Student: The target is a bacterial methylcobalamin:coenzyme M methyltransferase, possibly just one domain: MILQCDPLASGTILRNSQYQEFVLPYAKKVNQAIHNAGGMVCYHICGDTTKTIDDMADAGSDMISVDNVVDLEHVKNTAGQKMPILGNVAPVDYFIQGTKEEMDAAVKRCLQKAWDSPNGYILASGCDLSGQVKLENIEAFMNAARKYGKWPLDPKNFE

The starting design is a 71-residue minibinder: GRRVRFRRLDGDVPPVIVDDDDEILAVLDPEFDGQQEMVEVEETPDAVFFAHLTKRNGRPFFRILVLFRNQ

Where do they meet?

Tutor: The binder's last strand pairs with the target backbone at Leu123, Ser125 and Leu129, beside a target helix carrying Ile138, Phe141, Met142, Ala145 and Arg146. The target's N-terminus, Asp128 and Trp151 also take part. All structures here are modelled, so every binding effect is a prediction rather than a measurement.

Student: Which way does binding move with the binder mutations Gln36Val and Arg63Thr?

Tutor: It is predicted to deteriorate. Gln36 hydrogen-bonds to the target's Leu3 backbone, which valine's side chain cannot do. Arg63 bonds to target Ser65 and the Ser125 backbone, while threonine only rests against Asp128, probably lacking the reach. The starting design remains the running best.

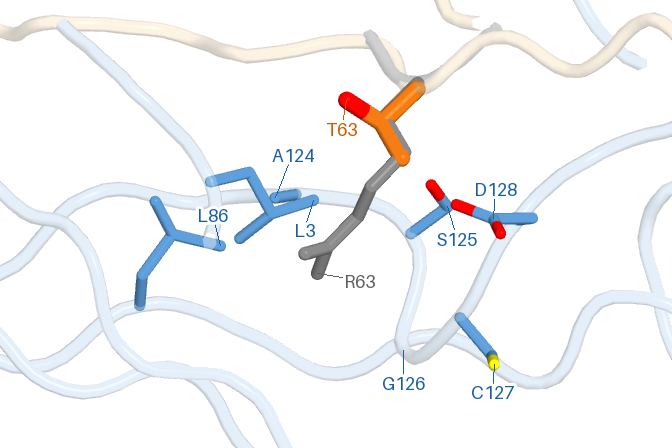
Arg63Thr near target Ser125, Cys127 and Asp128, with the old side chain gray, the new one orange and target residues blue. In every panel, a dashed line is a polar contact in that particular model; a bond that most other predictions lack is treated as absent in the text.

Student: How do Arg8Leu and Val66Leu affect complex formation?

Tutor: It is predicted to be strongly disfavoured, with no reliable pose. Leucine cannot reproduce Arg8's hydrogen bonds to the target backbone at Gly131 and Val133. It may also crowd Val66's space among target Leu123, Phe141 and Ala145.

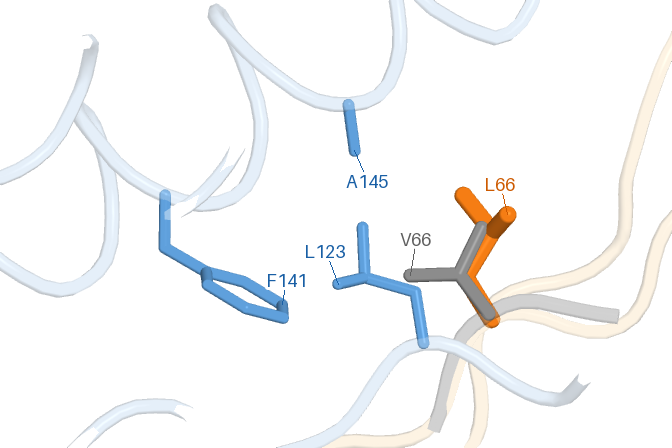
Val66Leu beside target Leu123, Phe141 and Ala145.

Student: Do Gln36Met and Asp46Val make a better binder?

Tutor: No, a much worse one is predicted, and its placement is uncertain. Gln36 and Asp46 hydrogen-bond to the target backbone at Leu3 and Trp151 respectively, and nonpolar replacements presumably forfeit both anchors.

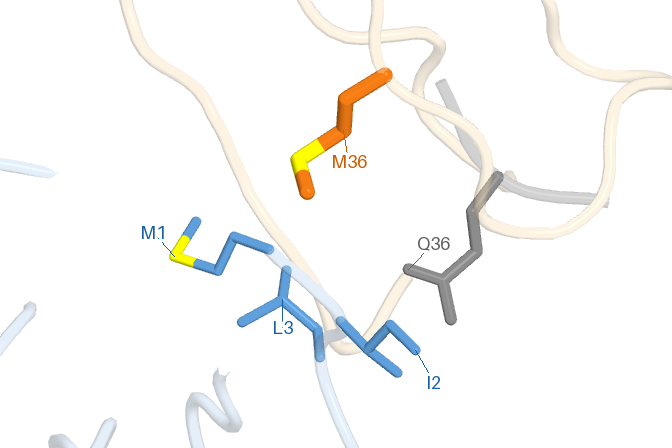
Gln36Met, laid onto the earlier design's pose, near target Met1, Ile2 and Leu3.

Student: What happens to binding with Phe6Ile and Glu42Trp?

Tutor: It is expected to deteriorate sharply, leaving no dependable structure. Phe6 covers target Ile138 and Met142, which the shorter isoleucine may struggle to do. Tryptophan lacks the charge for Glu42's salt bridge to target Arg146.

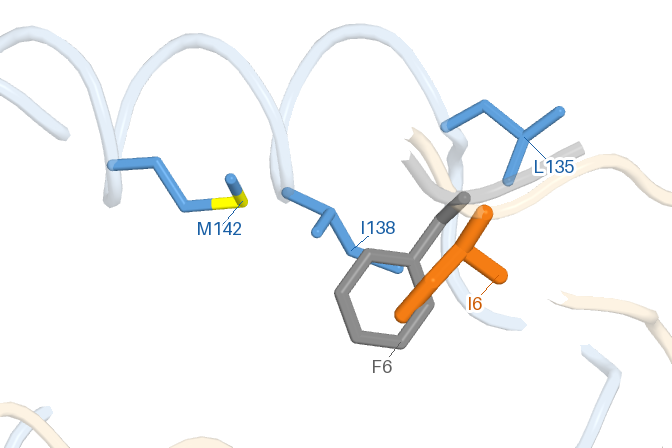
Phe6Ile near target Leu135, Ile138 and Met142.

Student: And complex formation with Phe61Asn and Phe68Lys?

Tutor: Heavily disfavoured in the prediction, which settles on no trustworthy pose. Phe61 lies against target Asp128 and Ser130. Phe68 occupies a largely hydrophobic pocket including target Leu111, Tyr121, Leu123 and Leu153, where burying lysine's charge would probably be costly.

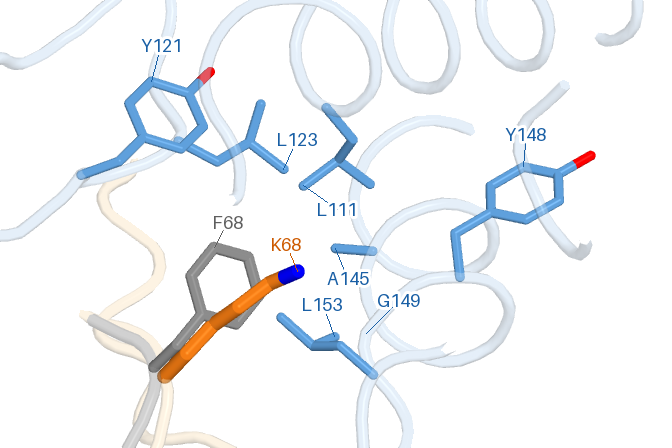
Phe68Lys among target Leu111, Tyr121, Leu123 and Leu153.

Student: Is the binder better with Arg56Gly and Phe62Tyr?

Tutor: No, it is predicted to be worse. Glycine gives up the salt bridge to target Asp128. Tyr62 keeps the backbone bond to target Leu129 and packs against Leu129 and Ile138, but loses Val133. Its hydroxyl may suit that nonpolar patch poorly.

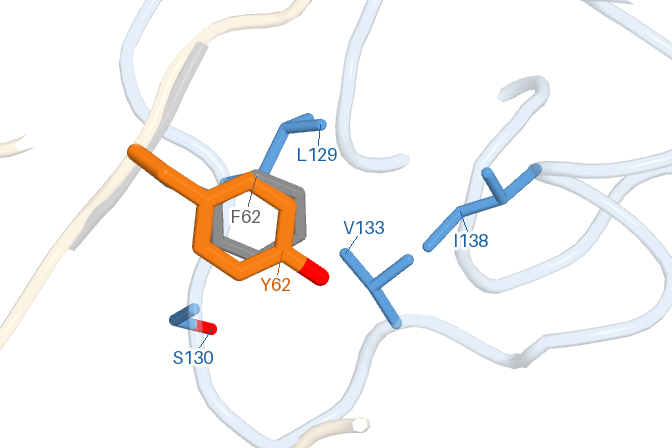
Phe62Tyr beside target Leu129, Val133 and Ile138.

Student: Which direction do Phe62Ala and Leu65Ile take binding?

Tutor: Steeply downward, by prediction. Ala62 retains the backbone bond but none of the packing on target Leu129, Val133 and Ile138. Ile65 merely grazes target Leu86 and Ile122, where leucine sat firmly. Backbone pairing apparently needs side-chain support.

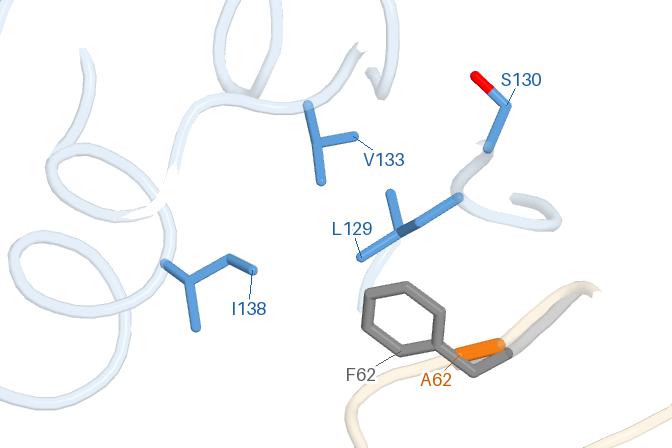
Phe62Ala beside target Leu129, Val133 and Ile138.

Student: What do Arg63Gln and Phe68Pro do to complex formation?

Tutor: It is predicted to be disfavoured. Gln63 preserves the contacts with target Ser125 and Cys127 but drops the hydrogen bond to Ser65. Pro68 only brushes target Tyr121, largely vacating the pocket.

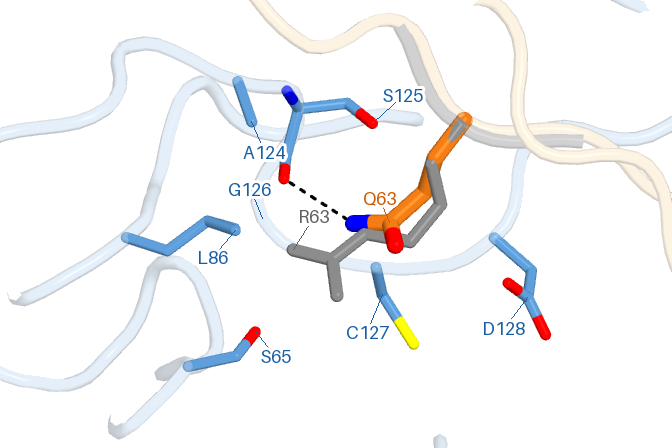
Arg63Gln near target Ser65, Ser125 and Cys127.

Student: Do Glu42Tyr and Arg63Ser improve the binder?

Tutor: No, it is modelled as far worse, without a credible pose. Tyrosine cannot balance the charge of target Arg146, and serine is probably too short to span target Ser65 and Ser125 as arginine does.

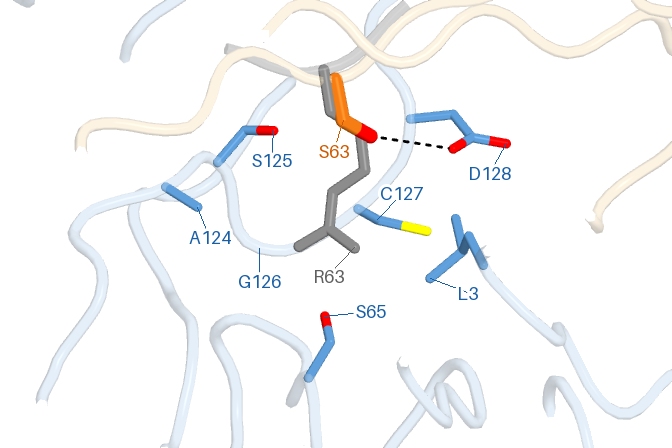
Arg63Ser near target Ser65, Ser125 and Cys127.

Student: How does binding respond to Ile17Leu and Phe32Ser?

Tutor: It is predicted to improve, and this becomes the running best. Neither position, in a strand and a loop respectively, touches the target steadily before or after. Binder Phe61 gains contact with target Leu129, while binder Ile64 loses its hold on target Ser125, Leu129 and Ile138. These shifts don't explain the gain.

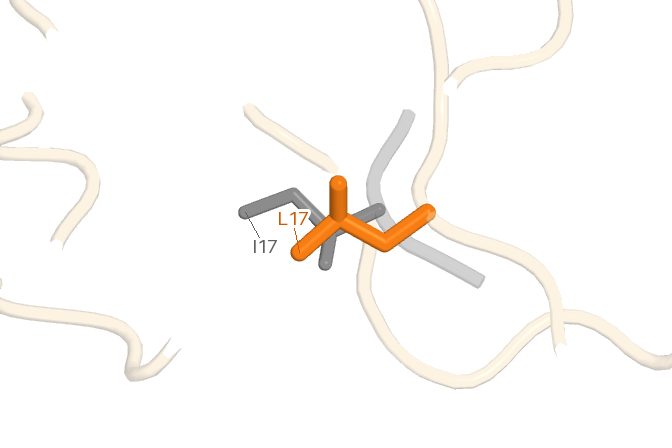
Ile17Leu, with no target residue close enough to draw.

Student: On that background, how do Phe49Ser and Phe61Ser affect complex formation?

Tutor: It is expected to be disfavoured. Phe49 lies across Met142, Ala145 and Arg146 on the target helix, whereas serine scarcely reaches Met142. Ser61 keeps target Asp128 but loses Leu129 and Ser130. Both rings seem to supply useful surface.

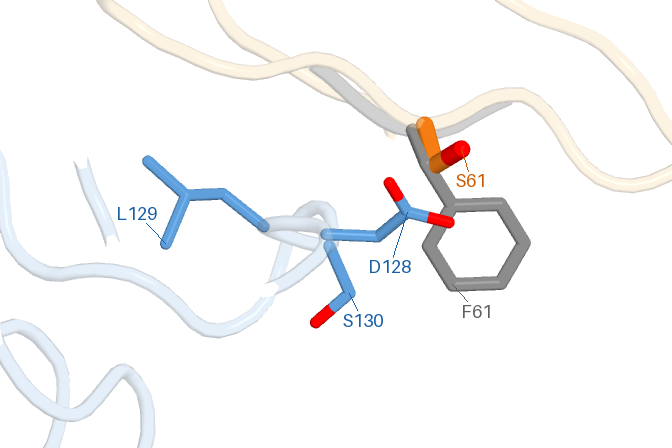
Phe61Ser beside target Asp128, Leu129 and Ser130.

Student: Is it a better binder with Phe49Arg and Arg63Phe?

Tutor: No, the prediction is much worse, with no clear binding position. The swap could put positive charge beside target Arg146, and it removes Arg63's hydrogen-bonding group from beside target Ser65 and Ser125.

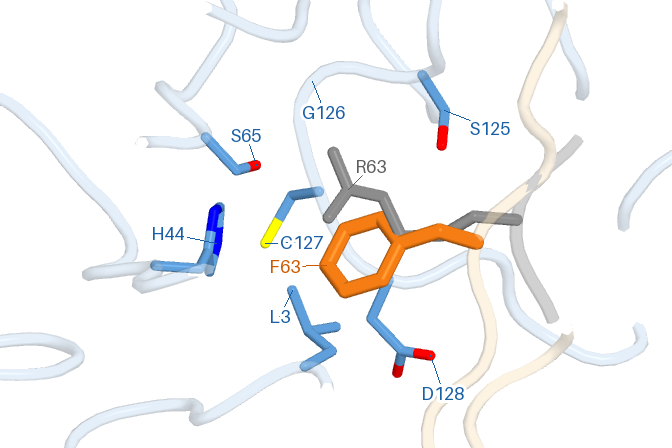
Arg63Phe near target Ser65, Ser125 and Asp128.

Student: Which way does binding go with Gly11Arg and Phe61Ile?

Tutor: Predicted binding deteriorates. Gly11 skims target Gly131, and arginine finds no lasting partner. Ile61, like serine, keeps only target Asp128, suggesting that a flat ring matters here beyond hydrophobicity alone.

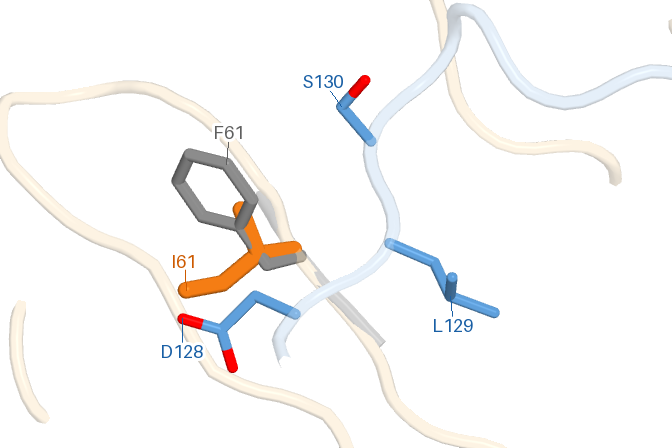
Phe61Ile beside target Asp128, Leu129 and Ser130.

Student: What about complex formation with Ala26Glu and Pro60Leu?

Tutor: It is predicted to be strongly favoured, giving a new running best. Position 26 has no steady target contact either way. Leu60, like proline, only skims target Leu129 and Ser130, now also Gly131. Binder Val13 settles against target Gly131 and Leu135, while binder Arg8 and Pro15 leave Leu135. Removing proline may relax the last strand, but the contacts don't account for so large a gain.

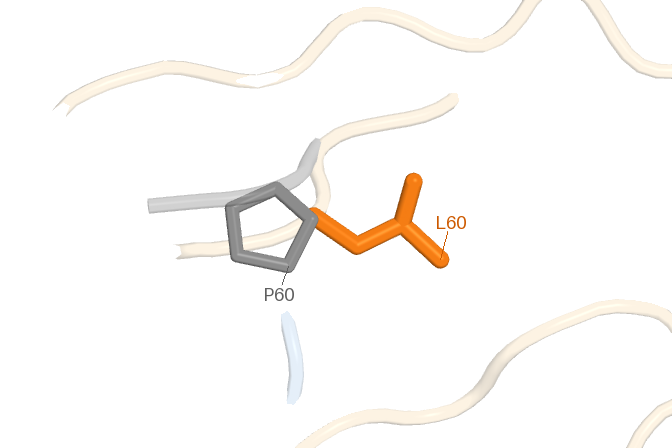
Pro60Leu, with no target residue near enough to show.

Student: Do Gln36Leu and Arg56Asn make that binder better?

Tutor: No, far worse in the model. Leu36 loses the hydrogen bond to target Leu3 and the packing on Ile2. Asn56, shorter and neutral, makes no salt bridge to target Asp128.

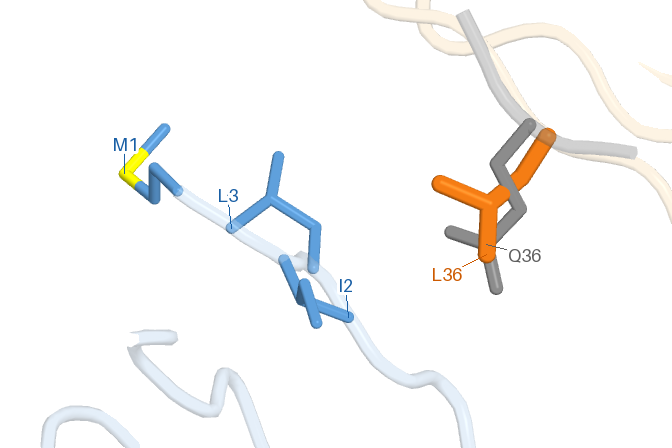
Gln36Leu near target Met1, Ile2 and Leu3.

Student: How does binding change with Arg56Val and Phe62Met?

Tutor: It is predicted to fall steeply. The bridge to target Asp128 goes again. Met62 keeps the backbone bond but loses the packing on target Leu129, Val133 and Ile138, so a flexible chain seems a poor substitute for the ring.

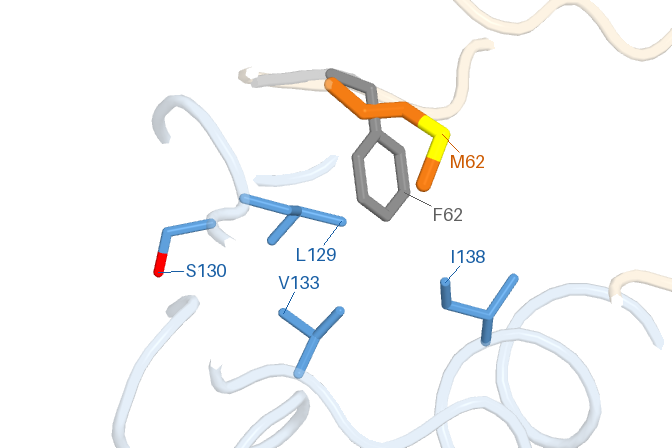
Phe62Met beside target Leu129, Val133 and Ile138.

Student: What do Asp46Leu and Leu65His mean for complex formation?

Tutor: It is expected to be greatly disfavoured. Leu46 still rests on target Lys150 and Trp151 but loses the hydrogen bond. His65 adds target Ile122 and Ala124 to its contact with Leu86, though a polar ring may suit these nonpolar neighbours badly. Binder Arg63 also loses its bond to target Ser65.

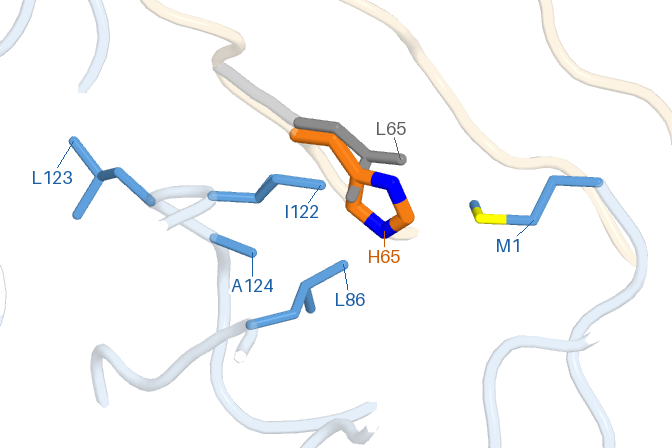
Leu65His near target Leu86, Ile122 and Ala124.

Student: Do Leu60Trp and Leu67Val give a better binder?

Tutor: No, a much worse one is predicted. Trp60 loses leucine's light touch on target Leu129, Ser130 and Gly131, while Val67 still packs against target Ile122. Such small changes leave the large drop unexplained.

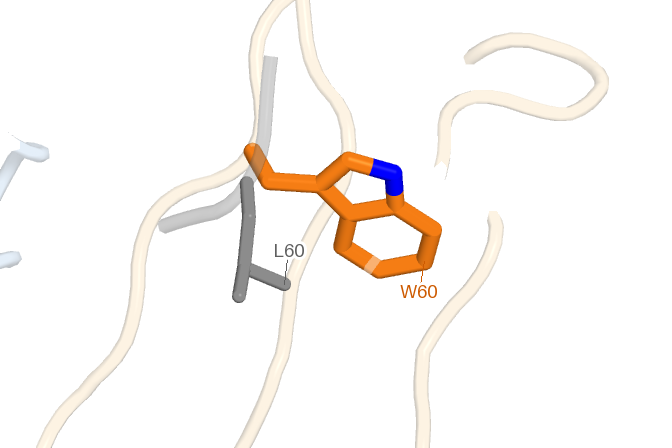
Leu60Trp, with no target residue within drawing range.

Student: Where does binding go with Phe49Asn and Arg69Glu?

Tutor: Sharply downward, the model predicts. Asn49 keeps only a glancing contact with target Met142, probably leaving the helix poorly covered. Glu69 hardly meets target Trp151, where arginine packed, and binder Gln71 loses its grip on target Gly120 and Tyr121.

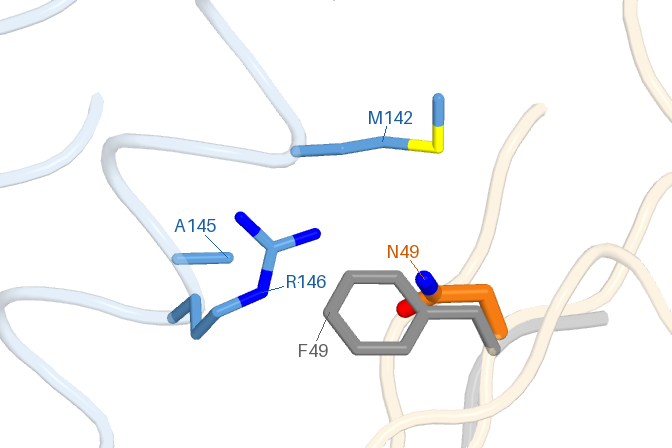
Phe49Asn beside target Met142, Ala145 and Arg146.

Student: So which design is best overall?

Tutor: The one carrying Ile17Leu, Phe32Ser, Ala26Glu and Pro60Leu. It has a confidently modelled interface and is predicted to bind far better than the start: GRRVRFRRLDGDVPPVLVDDDDEILEVLDPESDGQQEMVEVEETPDAVFFAHLTKRNGRLFFRILVLFRNQ

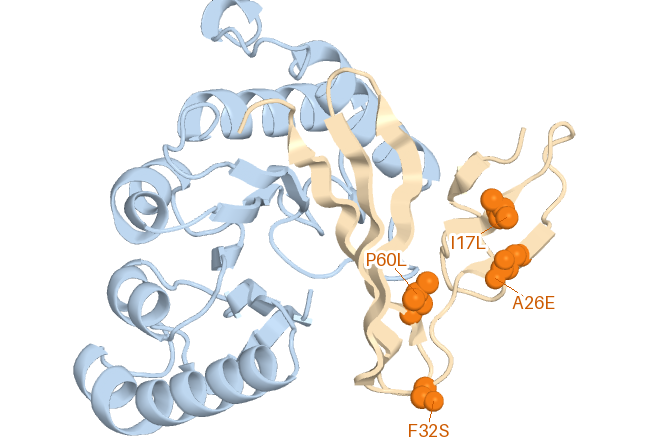
The final complex, with the target pale blue, the binder pale orange and side chains that differ from the start as orange spheres.

Student: What does this target want from a binder?

Tutor: Every step pairs two mutations, so individual preferences are inferences. The predictions favor a strand paired with the target backbone and backed by hydrophobic side chains. On the binder, that means Phe62 against target Leu129, Val133 and Ile138, Phe68 in the pocket by target Leu111, and Phe49 and Phe6 on the target helix. Phe61 covers the target's Asp128 loop, with compact Val66 and nonpolar Leu65 further along the strand.

They also favor keeping the binder's polar anchors: Arg56 opposite target Asp128, Glu42 opposite target Arg146, and Arg8, Gln36, Asp46 and Arg63 hydrogen-bonding to the target backbone. Avoid shrinking the rings, making them polar or charged, or trading those anchors for short or greasy side chains. The predicted gains come from mutations at or beyond the rim, with these central side chains left in place.